The target was the C-terminal domain-containing protein of the microcin J25-processing McjB family, from Bacillus. Its site was a largely hydrophobic surface of helices and strands, bordered by histidine-bearing loops.

Target sequence: MGKLKKFLALNRAKKLLLVEAVVALAKGRVMVWLPFSKVAPSLGFHMKETPLAANAEEARKVRQVARAIALMHRHTPWQTHCLARAFAGMNMLQRRGIESTLYLGTGKDENGKMIAHAWLRSGDIYVTGDDVMDQFTVVATYAKAWKTQEEEIVQHEKG

Starting binder, a 64-residue minibinder: MKKKKKEQKKMLKDMEKAADQYLKEVKKEKEENGGDDDYLEELIFQIAMLAFILQAYKFQLSNQ

The binder laid its second helix across the site, with its first helix alongside. Every structure and outcome here came from prediction, and no affinity was measured. Each variant was compared with the baseline, the best design up to that point.

## Variant 1

We begin on the binder's second helix, with M to N at position 49 and I to T at position 53. M49 had rested against target C82, L83, A116 and H117, and I53 against target L104 and V139. Introducing these mutations sharply lowered predicted affinity. No reliable bound structure emerged, and both were dropped. Polar groups may have suited this greasy surface poorly, though either mutation could have been responsible.

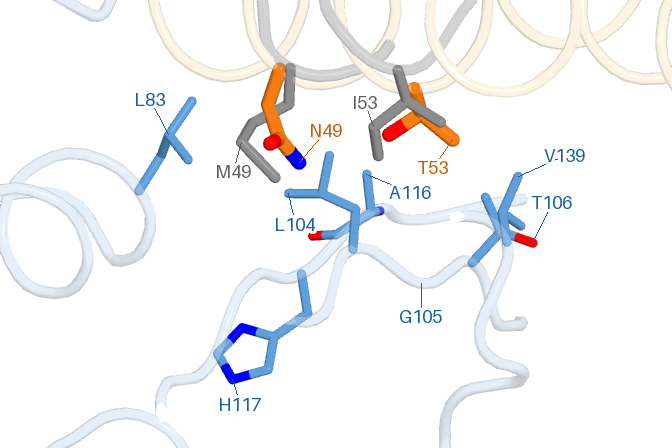
M to N at 49 and I to T at 53, overlaid on the baseline pose, with old side chains gray, new ones orange, and target residues including L83, L104 and V139 blue. These views use one predicted model apiece and draw its polar contacts as dashes; the text counts only contacts that most of the models share.

## Variant 2

Next came M to L at position 11, F to Q at 45 and F to L at 59. On the target, M11 had touched V139; F45 had touched V32, H81 and C82; and F59 had touched F36 and H46. Our model suggested that the trio enhanced recognition, and it became the baseline. L11 kept target V139, Q45 only H81, and L59 only H46. Neither ring seemed essential, but the thinner contacts did not explain the gain.

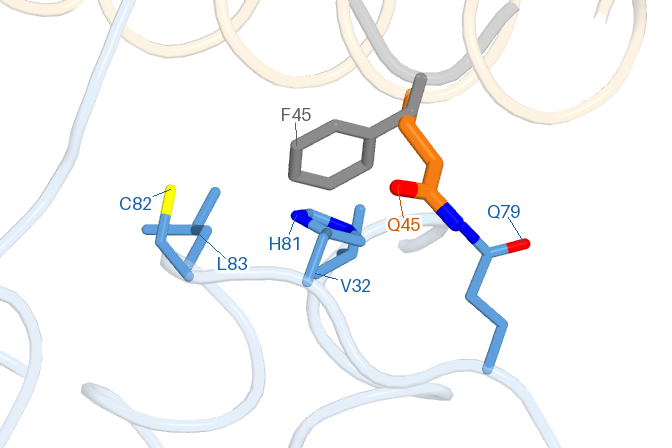
F to Q at 45, near target V32, H81 and C82.

## Variant 3

This variant paired L to Q at position 11 with Y to D at 39. L11 had leaned on target V139, while Y39 only grazed target K113. Modeling suggested that the binder lost a great deal of affinity. It found no dependable placement, so the baseline stood. Losing a hydrophobic contact or adding a charge could have been the cause.

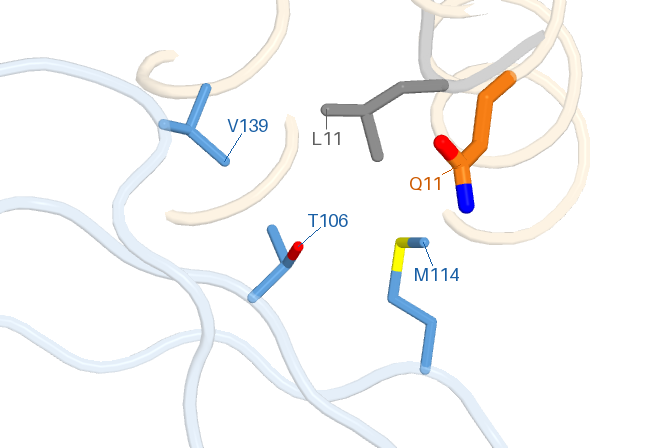
L to Q at 11, overlaid on the baseline pose near target T106, M114 and V139.

## Variant 4

Here the mutation was Q to M at position 45, which lay against target H81. Under this change, predicted binding was essentially unaffected, and Q45 stayed. Methionine kept H81 and reached target W33, while binder E41 lost target Q79. The position apparently accepted polar and nonpolar chains alike.

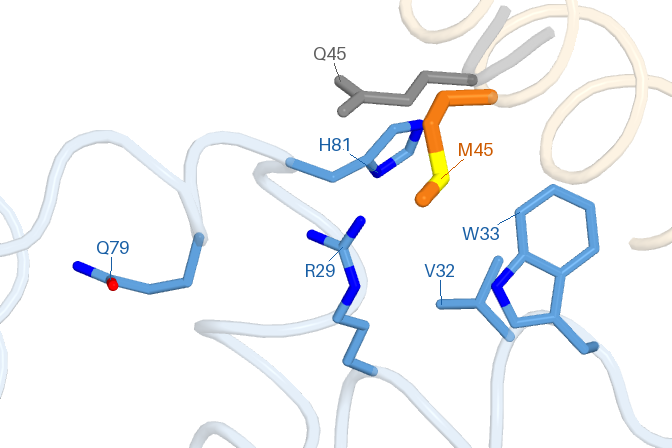
Q to M at 45, near target W33, Q79 and H81.

## Variant 5

We then had A to I at position 48 and A to S at 56. A48 had touched target W33. A56 had sat against target F36 and Y142, its backbone hydrogen-bonded to target H46. Introducing the pair raised predicted affinity, giving a new baseline. I48 spread across target V32 and W33, although binder I44 lost W33. S56 kept the old contacts and added hydrogen bonds to H46 and Y142. Fuller hydrophobic packing, a well-placed hydroxyl or both may have helped.

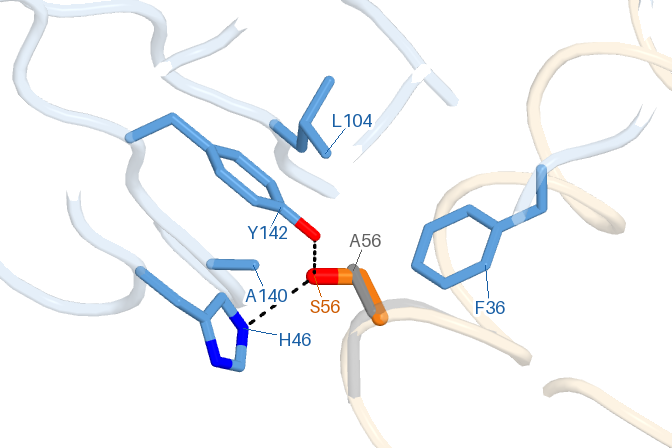
A to S at 56, near target F36, H46 and Y142.

## Variant 6

On the binder's first helix came D to I at position 14, where aspartate had just brushed target M114. Our model suggested that this severely hindered recognition. No convincing complex formed, and D14 stayed. So faint a contact did not explain the loss.

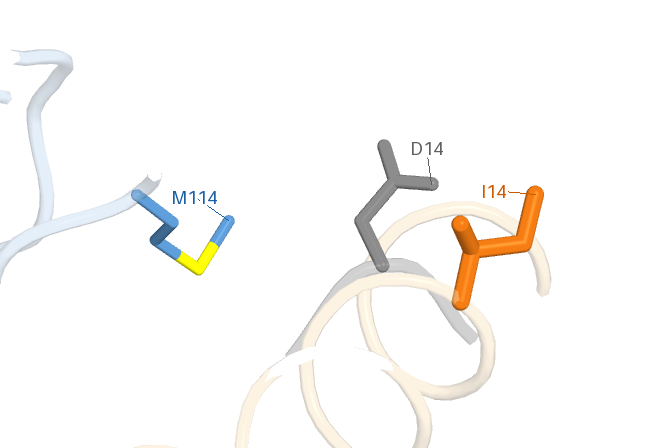
D to I at 14, overlaid on the baseline pose beside target M114.

## Variant 7

Next were M to G at position 49 and L to A at 59. M49 had nestled among target C82, L83 and A116 through A118, and L59 against target H46. Modeling suggested a large loss of affinity. The binder had no trustworthy pose, and the pair was discarded. Glycine removes the side chain and tends to weaken helices. Both failed variants at position 49 pointed to a need for its hydrophobic reach, though neither isolated it.

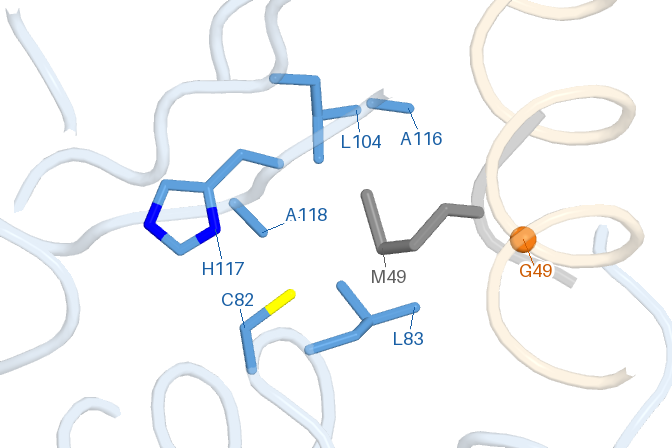
M to G at 49, overlaid on the baseline pose near target C82, L83 and H117.

## Variant 8

This variant combined L to K at position 50 with Y to F at 57. L50 had covered target M114 and A116, and Y57 had touched target V139. Under these mutations, predicted binding was far worse. The model could not place the binder reliably, and the baseline held. A charge against nonpolar strand residues was the likelier culprit, although the missing tyrosine hydroxyl could have mattered.

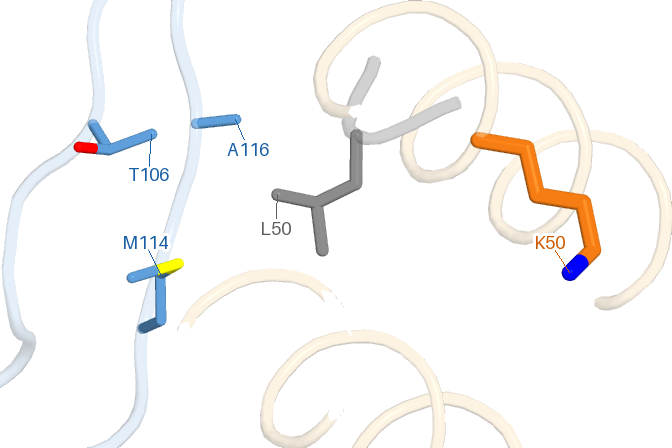
L to K at 50, overlaid on the baseline pose near target M114 and A116.

## Variant 9

We returned to position 56 with S to H. Serine had touched target F36 and Y142 and hydrogen-bonded to target H46 and Y142. Introducing histidine lowered predicted affinity, so S56 stayed. The ring kept hydrogen bonds to both partners and reached target A140, and binder Q45 gained target C82. However, binder M15, L59 and Q60 lost target T106, H46 and M47, respectively. The extra bulk probably shifted the binder on the site.

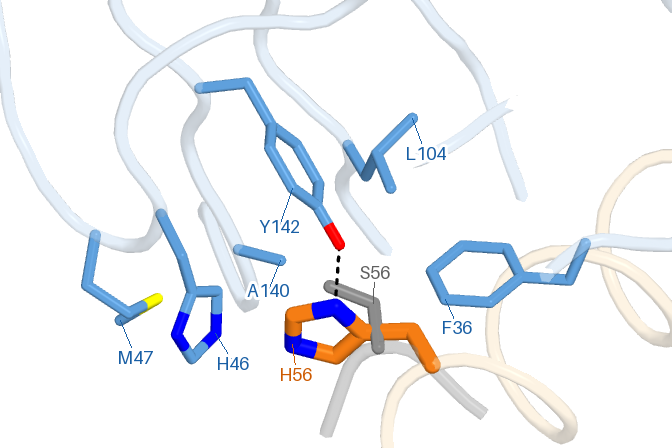
S to H at 56, near target F36, H46, A140 and Y142.

## Variant 10

Now consider F to L at position 52. The ring had occupied a pocket lined by target F36, V39, L43, L83, F87 and L104. Our model suggested that the mutation hindered recognition, and F52 stayed. Leucine lost V39, L83 and F87. Neither its new backbone hydrogen bond to target Y142 nor a salt bridge from binder E41 to target R29 made up the difference. It was probably too small to fill the pocket.

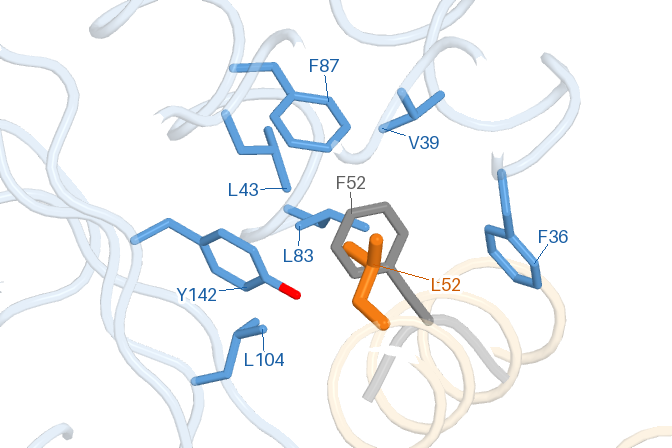
F to L at 52, among target F36, V39, L43, L83, F87 and L104.

## Variant 11

Next came Q to R at position 46 and Q to M at 60. Q46 had touched target I115 and hydrogen-bonded to the backbone of target A116, while Q60 lay against target M47. Modeling suggested that the binder gained affinity, and both mutations joined the baseline. R46 kept I115 and traded the hydrogen bond for a salt bridge with target D109. M60 kept M47. Charge pairing and a better hydrophobic match were both plausible contributors.

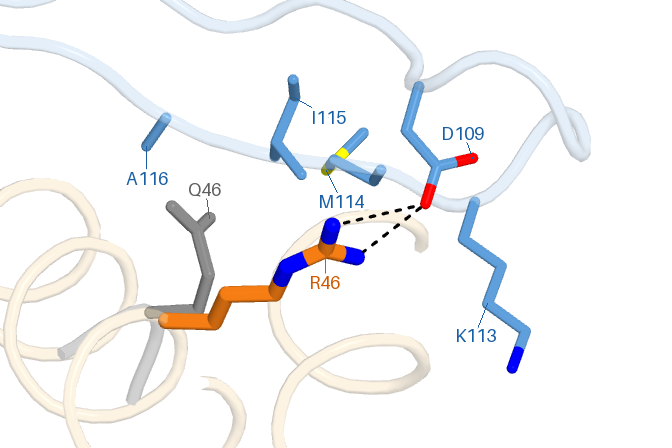
Q to R at 46, near target D109, I115 and A116.

## Variant 12

This variant carried Y to P at position 22, F to Y at 52 and L to H at 59. Y22 had touched target K113 and hydrogen-bonded to the backbone of target M114. F52 had filled the hydrophobic pocket, and L59 had met target H46. Under this trio, predicted binding was much worse. No credible complex resulted, and none was kept. Proline could have disrupted the first helix, or the pocket could have resisted a hydroxyl; the effects were inseparable.

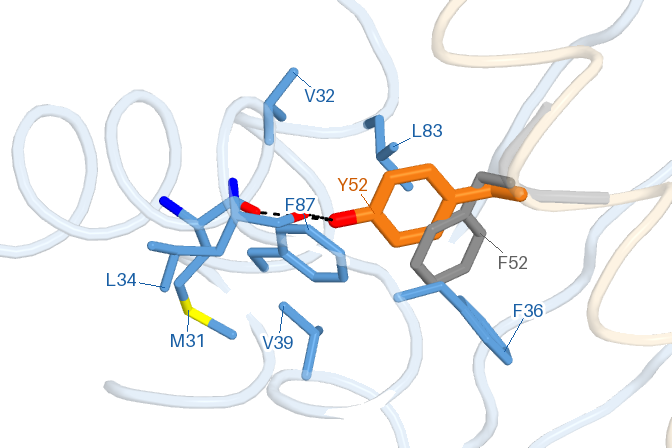
F to Y at 52, near target F36, V39, L83 and F87.

## Variant 13

Here the mutation was I to A at position 53, which had pressed on target L104, G105, A116 and V139. Introducing alanine raised predicted affinity, making this the baseline. A53 only skimmed the target, while binder M49 gained target C82. Binder L11 lost target V139, and S56 lost a hydrogen bond to target H46. Perhaps the helix settled better without a beta-branched side chain, a feature that the earlier threonine shared with isoleucine.

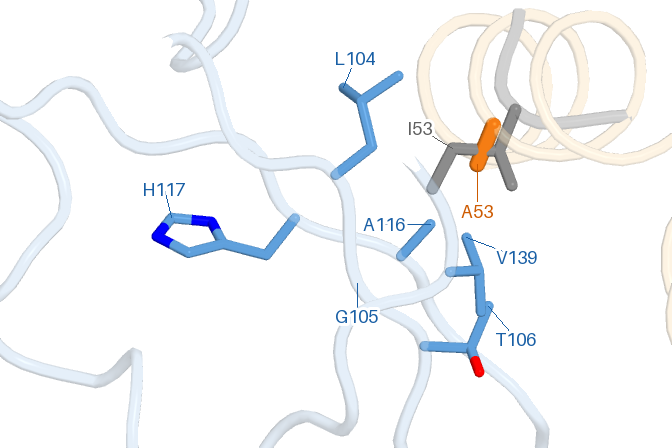
I to A at 53, near target L104, G105, A116 and V139.

## Variant 14

We then had E to D at position 41 and L to R at 50. E41 had made only glancing contact with target Q79, whereas L50 lay on target M114 and A116. Our model suggested that the pair greatly hindered recognition. The binding mode was unresolved, and both were dropped. As with lysine, a charge at position 50 probably clashed with the nonpolar patch, though it was never tested alone.

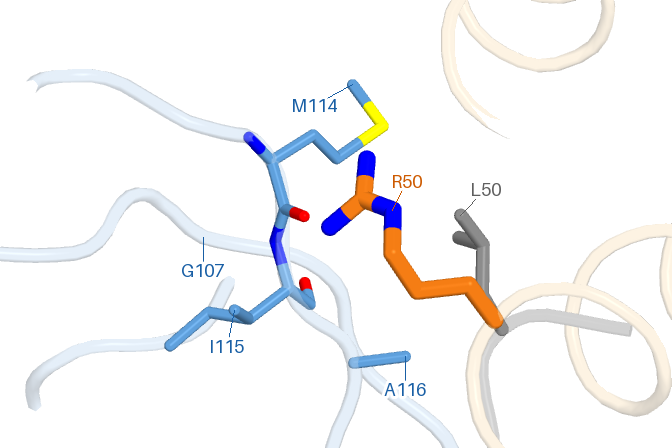
L to R at 50, overlaid on the baseline pose near target M114, I115 and A116.

## Variant 15

Next were K to D at position 17, Y to R at 39 and L to Y at 54. None of the old residues touched the target consistently. Modeling suggested that the binder retained about the same affinity, and the baseline was unchanged. The replacements made no lasting contacts either, which probably explained the tolerance.

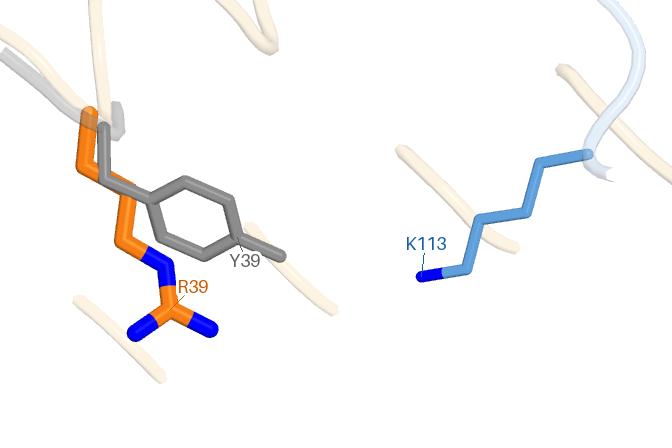
Y to R at 39, with target K113.

## Variant 16

This mutation was Q to N at position 55, beside target F36. Under it, predicted binding was largely unaffected, and Q55 stayed. The shorter amide still reached F36, suggesting that length mattered little here.

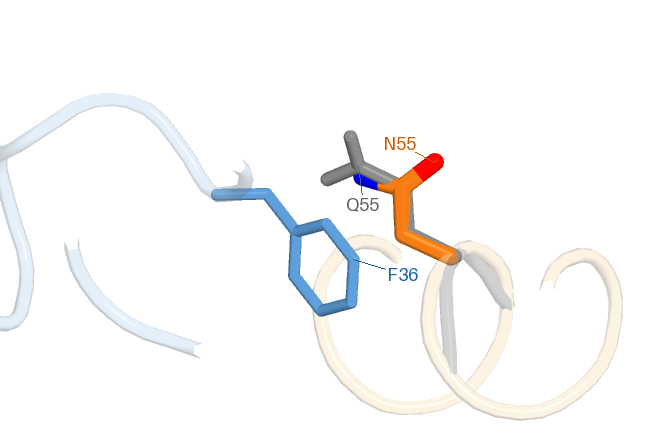
Q to N at 55, beside target F36.

## What the target wanted

The best design was variant 13, predicted to bind far better than the start, with a confidently modeled interface. It carried L11, Q45, R46, I48, A53, S56, L59 and M60.

Final sequence: MKKKKKEQKKLLKDMEKAADQYLKEVKKEKEENGGDDDYLEELIQRIIMLAFALQSYKLMLSNQ

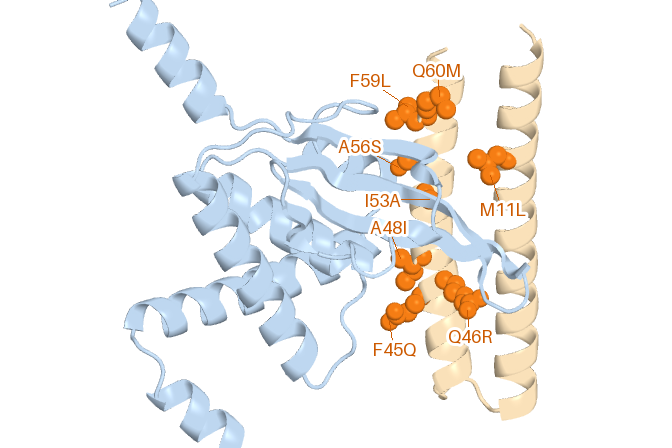
The final complex, with the target pale blue, the binder pale orange and side chains that differ from the start as orange spheres.

The predictions favored a hydrophobic core on the binder's second helix: phenylalanine at 52 in the pocket around target F36, L83 and F87, methionine at 49 against target C82 and L83, and leucine at 50 over target M114 and A116. Beside that core, they favored small residues, alanine at 53 and serine at 56, the latter hydrogen-bonding to target Y142. The first helix added support at target M114 through binder M15, A18 and Y22.

Around the edges, the favored designs had arginine at 46 facing target D109, isoleucine at 48 on target V32 and W33, and methionine at 60 on target M47, although each arrived with another mutation. Binder positions 45 and 55 tolerated the alternatives tried.

The predictions argued against a smaller side chain at 52, a bulky one at 56, and isoleucine at 14. Less directly, they warned against positive charge at 50, polar or absent side chains at 49, and proline in the first helix.